# Designing an antibody against a 2Fe-2S ferredoxin-type protein

The target is a 2Fe-2S ferredoxin-type domain-containing protein from Alteromonadaceae.

Target sequence: MSQQEGRVIAGGIEVVVDGHHKSILEAYEQAGFTPEFHCREGVCGACRTTLVKGEVEYTQSPLANIPKGQILSCCSKPKGTIEVAELPPFKRKIA

Starting antibody Fv, numbered sequentially along each chain: VH: QITLKESGPTLVKPTQTLTLTCTFSGFSLTTPGLGVSWIRQPPGKALEWLASINSADAKVYNPSLKSRLTVTKDTSKNQVVLTMTNMDPVDTATYYCAREDSTGFNYWGQGTLVTVSS VL: DIQMTQSPSSLSTSVGDRVTITCRASQDVETDVAWYQQKPGKAPKLLIYDASSLASGVASRFSGSGSGTDFTFTISSLQPEDVATYFCQQLYSPFLTFGQGTKLEIK

Predicted structure:
């Protein structure tokens, strides 16, 4: 895997996660998505999303309970390309 | 002055892959909130959005065409590239690239007619 | 997939007349609607964004209104240079869709 090749896909949408991002959640925010979160620290579980395919690595140990098949986007990065069930809302308007 | 220009083949045979390049100036696709999209228009028909790529390399594809489309960017060259596989005569259209911001598609290229014919 | 349905599909009217074109979204798109003008052989030009805001450099005779599912585009007094096809577009969804267009002609 190249250093710029982490990516998250869902249907017709792809988001790149590279070395400038602390987490999948930060990549979402920079790409124009409005992800849900409360803590950004893996404690509250508000950033959970369903992992359909692939693996992630955690940037810190999550404290929230993570049901099987889910990941915390706020404290994880993709290992290569991953597929999630859905992305957060995408706002093309950036005000 | 912001400009965009489409380049690539004007005649493609059925089943071939189309590759179009959008070369732009007057802005950089590193600026937050900006994107470039590909839109096509068959002669005398409605506009159809194909794909978008933004400054953060988020890519969005028209769901009906997703399996045939790839969009990439080269920010150092101010270019966005569209690849569309398995071309068919129904894909004959003028292909535009356009800059997108929060208002919509505020700058367009002149378009390039791509004819798909044996 | 959000469908945008324009009405009428074509319109022929006189210079100085008020022109009204409507666009209906298949679901609520808030105010994330734009209107474009396209003259023959040219790329579209953005006229209205956010349902009612006039784009830079666009004549004040053009206006838009609406929210939710029903949107209206108006030319207050038709000029000869306004002969064109007009398109609405929703930008609410990541997957963009255009209306089918309204061809405007002068009698």
């Amino acid at each position: 895997m190249s250093q710029q090749e982490g990516r998250v896909i869902a249907g017709g949408i792809e988001v790149v996660v590279d070395g400038h991002h602390k987490s999948i959640l930060e990549a979402y925010e920079q790409a124009g998505f409005t992800p849900e979160f409360h803590c950004r620290e893996g404690v509250c579980g508000a950033c959970r999303t369903t992992l359909v395919k692939g693996e992630v690595e955690y940037t810190q140990s999550p404290l929230a309970n993570i049901p099987k098949g889910q990941i915390l986007s706020c404290c994880s990065k993709p290992k290569g390309t991953i597929e999630v069930a859905e992305l957060p809302p995408f706002k093309r308007k950036i005000a | 002055q912001i400009t965009l220009k489409e380049s690539g083949p004007t005649l493609v045979k059925p089943t071939q892959t189309l590759t179009l390049t959008c070369t732009f100036s007057g802005f950089s696709l590193t600026t937050p909130g900006l994107g470039v999209s590909w839109i096509r228009q068959p002669p005398g028909k409605a506009l159809e959005w194909l794909a978008s790529i933004n400054s953060a390399d988020a890519k969005v594809y028209n769901p009906s065409l997703k399996s045939r489309l790839t969009v990439t960017k080269d920010t150092s060259k101010n270019q966005v590239v569209l690849t569309m596989t398995n071309m068919d005569p129904v894909d004959t259209a003028t292909y535009y690239c356009a800059r997108e911001d929060s208002t919509g598609f505020n700058y367009w290229g002149q378009g390039t007619l791509v004819t798909v014919s044996s | 997939d959000i469908q945008m349905t324009q009405s009428p599909s074509s319109l022929s009217t006189s210079v100085g007349d008020r022109v009204t074109i409507t666009c209906r979204a298949s679901q609520d798109v808030e105010t994330d609607v734009a209107w474009y003008q396209q003259k023959p052989g040219k790329a579209p030009k953005l006229l209205i964004y956010d349902a009612s805001s006039l784009a830079s450099g666009v004549a004040s005779r053009f206006s838009g209104s609406g929210s939710g599912t029903d949107f209206t585009f108006t030319i207050s007094s038709l000029q000869p240079e306004d002969v064109a096809t007009y398109f609405c577009q929703q930008l609410y969804s990541p997957f963009l869709t255009f209306g089918q267009g309204t061809k405007l002609e002068i009698k």

All structures and effects here come from computational prediction, and none is measured.

## 1. Heavy-chain S102N

Following S102N, the antibody is predicted to bind about as tightly as the starting design. Heavy-chain Ser102, in CDR-H3, rests against target Lys93, and asparagine does the same. One small polar side chain replaces another without adding a contact, and serine stays.

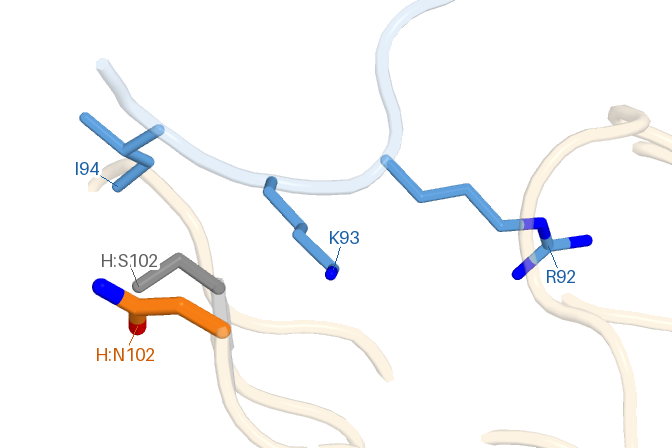
Heavy-chain S102N, with the old side chain in gray, the new one in orange, and target Arg92, Lys93 and Ile94 in blue. Only one of the repeated predictions is pictured each time, with dashes for its possible hydrogen bonds; the text goes by what most predictions agree on, which may be fewer bonds.

## 2. Heavy-chain A58M

Predicted affinity after A58M stands above that of the starting design. In CDR-H2, alanine only grazes target Glu14, Ala31 and Phe33, whereas methionine packs against target Ile13, Ala31, Phe33 and Phe90. Its long, flexible, nonpolar side chain probably fills a hydrophobic patch that alanine can hardly reach.

Elsewhere, light-chain Glu30 and Asp32 gain salt bridges to target Lys91, and light-chain Leu91 gains a backbone hydrogen bond to target Arg92. Heavy-chain Tyr61 stops packing against target Gly12. A58M is carried forward.

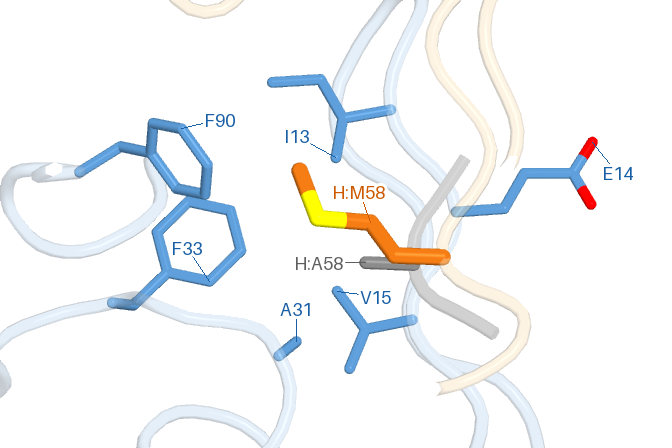
Heavy-chain A58M among target Ile13, Ala31, Phe33 and Phe90.

## 3. Heavy-chain S102E

The S102E substitution is predicted to be roughly neutral for affinity. In the best design so far, Ser102 lies against target Arg92, Lys93 and Ile94 and hydrogen-bonds to the target backbone at Lys93 and Ala95. Glutamate keeps only the Lys93 packing and forms no salt bridge despite the positive charges nearby. Serine stays, though its extra contacts seem to matter little.

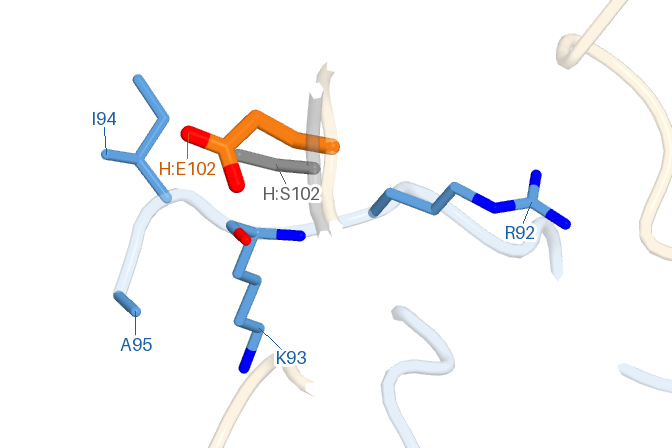
Heavy-chain S102E beside target Arg92 through Ala95.

## 4. Heavy-chain E100A

I'd call E100A a loser for predicted binding. Glu100, in CDR-H3, packs against target Arg92 and forms a salt bridge with it. Alanine has neither the reach nor the charge and makes no lasting contact, while light-chain Leu96 also loses its packing against that arginine. The broken charge pair is the likely cost, and glutamate is retained.

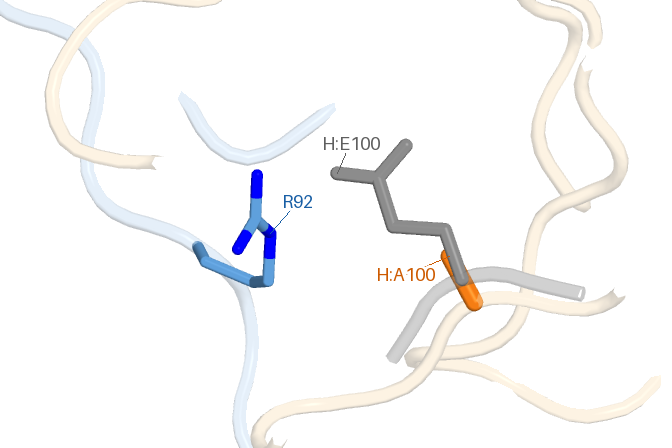
Heavy-chain E100A with target Arg92.

## 5. Heavy-chain D101Y

Following D101Y, the antibody is expected to bind about as tightly as the best design so far. Asp101, in CDR-H3, only brushes target Arg92, and the tyrosine ring finds no steady partner. Packing against target Lys93 passes from heavy-chain Ser102 to Thr103, and light-chain Asp32 loses its salt bridge to target Lys91. The variant is set aside.

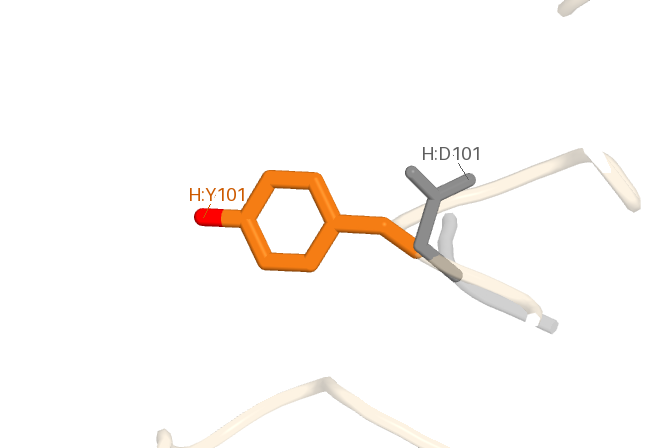
Heavy-chain D101Y, with no target residue close enough to draw.

## 6. Heavy-chain S102R

Computed affinity after S102R stands about level with that of the best design so far. Arginine packs against target Lys93 and Ile94 but gives up serine's hydrogen bonds and its contact with target Arg92. Since neither charge helps or hurts here, this position seems insensitive to electrostatics. Serine stays.

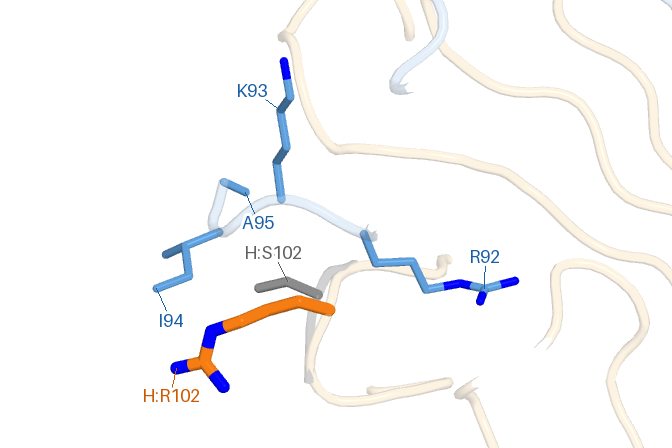
Heavy-chain S102R alongside target Arg92 through Ala95.

## 7. Light-chain A55Q

The A55Q substitution leaves modelled affinity essentially unchanged. Neither alanine nor glutamine keeps any contact with the target from this CDR-L2 position, so the added amide apparently has nothing to engage. It is not adopted.

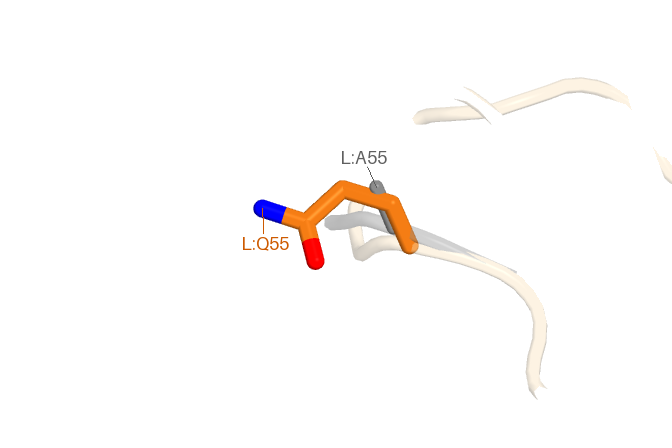
Light-chain A55Q, with no target residue near enough to appear.

## 8. Heavy-chain N54R

I'd call N54R neutral for predicted binding. Asn54, in CDR-H2, makes only glancing contact with target Ala31. Arginine brings a positive charge close to target Arg92, and the salt bridge between light-chain Asp32 and target Lys91 disappears. Both changes look unfavorable, so the contacts do not explain the tolerance. Asparagine remains.

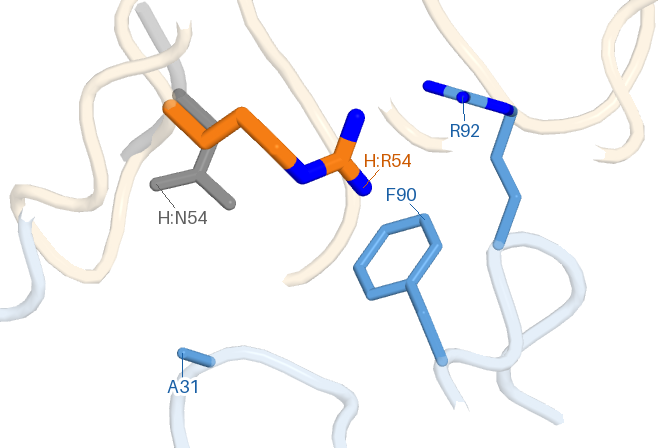
Heavy-chain N54R near target Ala31, Phe90 and Arg92.

## 9. Heavy-chain V60Q

Following V60Q, the antibody is predicted to bind less tightly. Val60, in CDR-H2, sits against target Ile13, pairing two nonpolar side chains. The longer, polar glutamine loses that contact and merely skims target Gly12, Phe90 and Arg92. A compact side chain probably fits this spot better, and valine is kept.

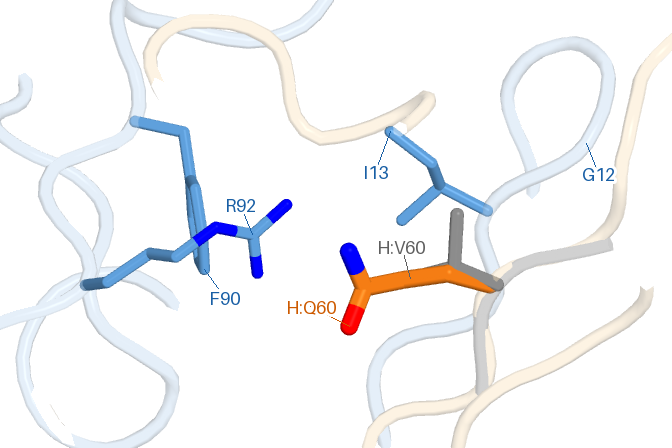
Heavy-chain V60Q with target Gly12, Ile13, Phe90 and Arg92.

## 10. Heavy-chain A56L

Predicted affinity after A56L rises above that of the best design so far. Both residues pack against Gln30 and Ala31 in a target helix, but leucine may bury more nonpolar surface from this CDR-H2 position.

Heavy-chain Tyr61 regains its packing against target Gly12, while heavy-chain Met58, Val60 and Ser102 lose theirs against target Ala31, Ile13 and Lys93, respectively. With such mixed changes, the contacts alone do not settle the cause. A56L is carried forward with A58M.

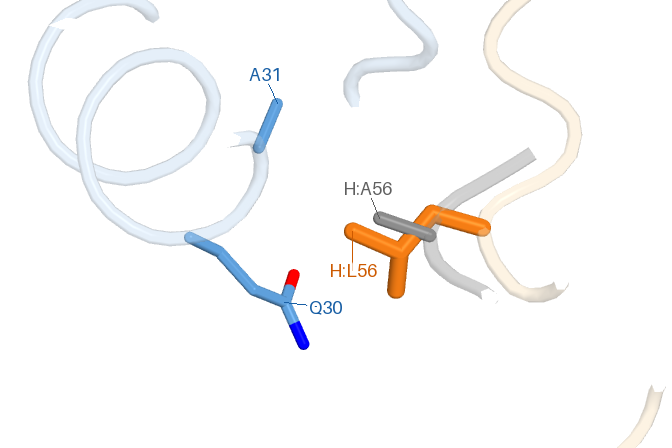
Heavy-chain A56L beside target Gln30 and Ala31.

## 11. Heavy-chain V60T

The V60T substitution is about neutral for computed affinity. Val60 now only grazes target Gly12 and Ile13. Threonine packs against that isoleucine, while heavy-chain framework residue Lys66 loses its packing against target Gly11. Unlike glutamine, threonine shares valine's small, branched shape, which suggests that shape matters more than polarity, although the two variants have different backgrounds. Valine stays.

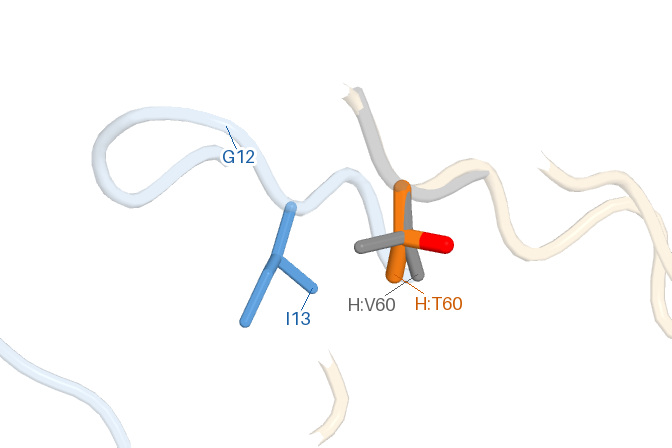
Heavy-chain V60T next to target Gly12 and Ile13.

## 12. Light-chain L96E

I'd call L96E a draw for predicted binding. Leu96, in CDR-L3, has only marginal contact with target Arg92, whereas glutamate forms a salt bridge with it. Heavy-chain Glu100 already pairs with this arginine, so a second acid may only just repay the cost of shedding its water. Leucine is retained.

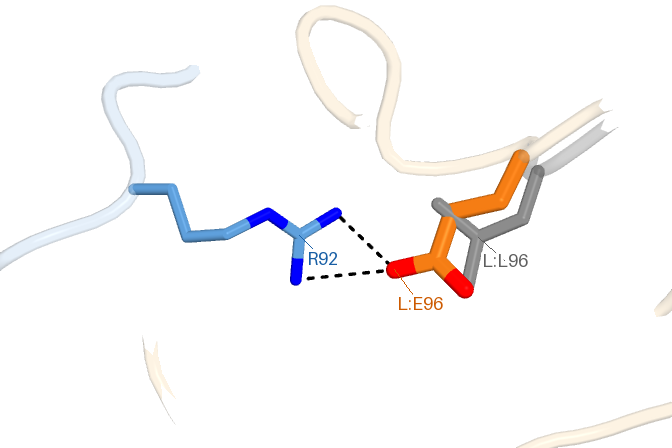
Light-chain L96E with target Arg92.

## 13. Heavy-chain D57E

Following D57E, binding is expected to be about as tight as in the best design so far. Either acid at this CDR-H2 position forms a salt bridge with target Arg7. The longer glutamate also approaches the like charge of target Glu5, while heavy-chain Val60 regains packing against target Ile13. These effects may cancel or simply be small, and aspartate stays.

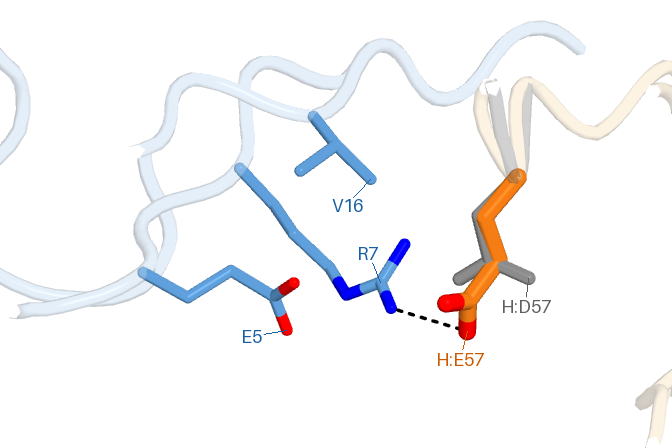
Heavy-chain D57E near target Glu5, Arg7 and Val16.

## 14. Heavy-chain M58V

Modelled affinity after M58V falls below that of the best design so far. Methionine packs against target Phe33 and Phe90, and valine touches both plus target Ala31, so the local contacts do not explain the drop.

Farther away, heavy-chain Leu56 loses its packing against target Gln30, light-chain Glu30 its salt bridge to target Lys91, and light-chain Leu91 its backbone hydrogen bond to target Arg92. Heavy-chain Ser52 and the backbone of light-chain Pro94 gain hydrogen bonds to that arginine. The shorter valine may reach the patch only by shifting the wider interface. Methionine is kept.

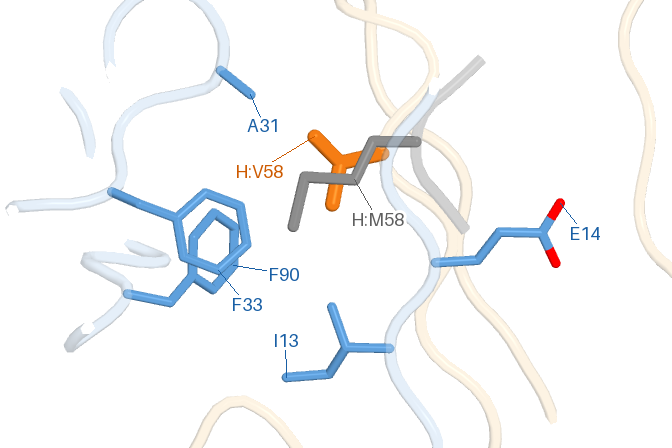
Heavy-chain M58V among target Ile13, Ala31, Phe33 and Phe90.

## 15. Heavy-chain K59R

The K59R substitution has little effect on predicted affinity. At this CDR-H2 position, both residues pack against target Glu14, share a backbone-to-backbone hydrogen bond with it, and sit near the like charge of target Arg7. Heavy-chain Asp57 adds a backbone hydrogen bond to target Arg7, and heavy-chain Tyr61 adds packing against target Glu14, without evident benefit. Lysine remains.

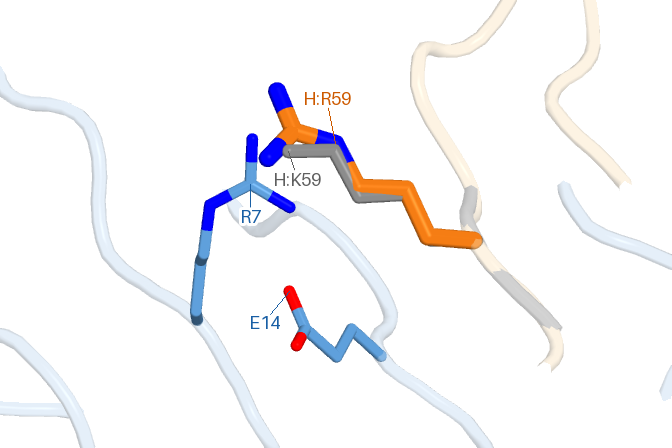
Heavy-chain K59R with target Arg7 and Glu14.

## 16. Heavy-chain S102G

I'd call S102G a winner for predicted binding. By now Ser102 only brushes target Lys93, Ile94 and Ala95, and glycine sits just as lightly on target Arg92, Lys93 and Ile94. The new contacts come from its neighbors: heavy-chain Asp101 forms a backbone-to-backbone hydrogen bond with target Ala95, and heavy-chain Thr103 packs against target Ile94.

Glycine's backbone freedom probably lets CDR-H3 settle against the end of the target chain. Asparagine, glutamate and arginine, all neutral in earlier backgrounds, offer no such freedom. S102G is carried forward.

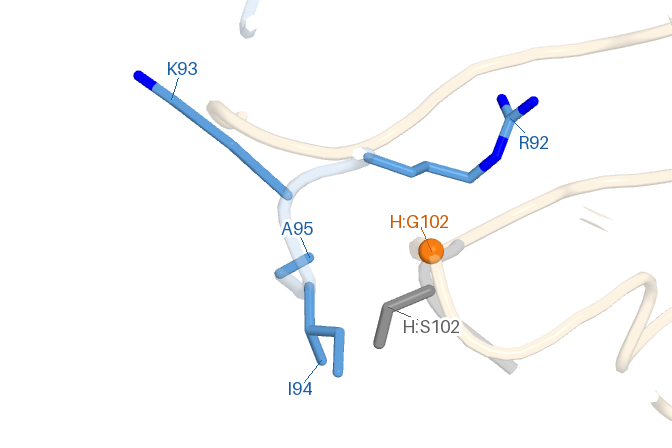
Heavy-chain S102G beside target Arg92 through Ala95.

## 17. Heavy-chain M58A

Following M58A, the antibody is predicted to bind far less tightly. Met58 packs against target Phe33, but the alanine variant cannot be placed reliably on the target, so its contacts are unknown. This supports the reading of methionine as a hydrophobic anchor. The starting design does have a modelled interface with Ala58, so the size of the penalty may depend on the other substitutions. Methionine stays.

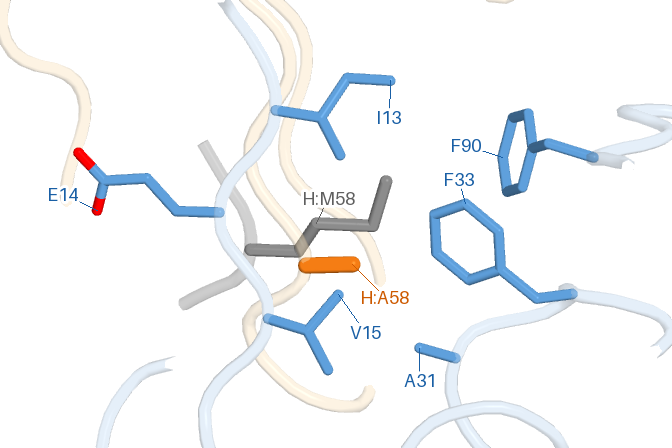
Heavy-chain M58A with target Ile13, Ala31, Phe33 and Phe90.

## The final design and what the target wants

The best design overall is variant 16, carrying heavy-chain A56L+A58M+S102G. Its predicted binding is far better than that of the starting design, and its interface is modelled with confidence.

Final sequence: VH: QITLKESGPTLVKPTQTLTLTCTFSGFSLTTPGLGVSWIRQPPGKALEWLASINSLDMKVYNPSLKSRLTVTKDTSKNQVVLTMTNMDPVDTATYYCAREDGTGFNYWGQGTLVTVSS VL: DIQMTQSPSSLSTSVGDRVTITCRASQDVETDVAWYQQKPGKAPKLLIYDASSLASGVASRFSGSGSGTDFTFTISSLQPEDVATYFCQQLYSPFLTFGQGTKLEIK

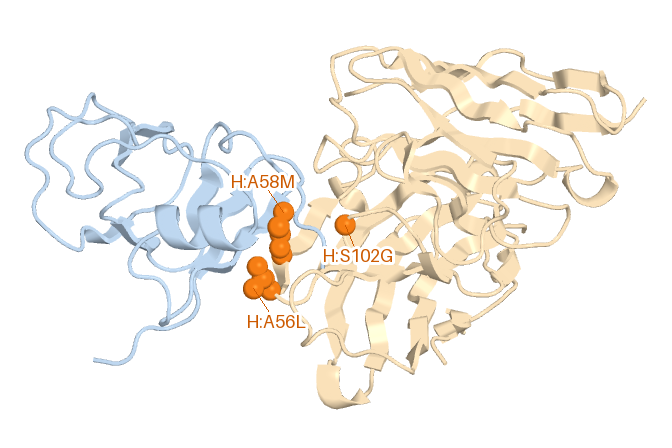
The whole final complex, with the target in pale blue, the antibody in pale orange, and side chains that differ from the start as orange spheres.

The predictions favor nonpolar bulk in CDR-H2: a long, flexible methionine at heavy-chain 58 against target Phe33, and leucine at heavy-chain 56 against target Gln30 and Ala31. Heavy-chain 60 suits a compact, branched residue such as valine or threonine. In CDR-H3, they favor an acid at position 100 to pair with target Arg92, and glycine at 102, which appears to let its neighbors reach target Ile94 and Ala95.

The final model also pairs heavy-chain Asp57 with target Arg7, and the backbones of heavy-chain Lys59 and Tyr61 with target Glu14 and Gly12. Light-chain Glu30 and Asp32 meet target Lys91, and light-chain Pro94 and Phe95 cover target Ile13, though no variant tests these light-chain positions directly.

The predictions argue against shortening heavy-chain Met58 to valine or alanine, replacing heavy-chain Glu100 with alanine, or placing glutamine at heavy-chain 60. Extra charges near target Arg92 and Lys93 bring no computed gain, even when a new salt bridge forms.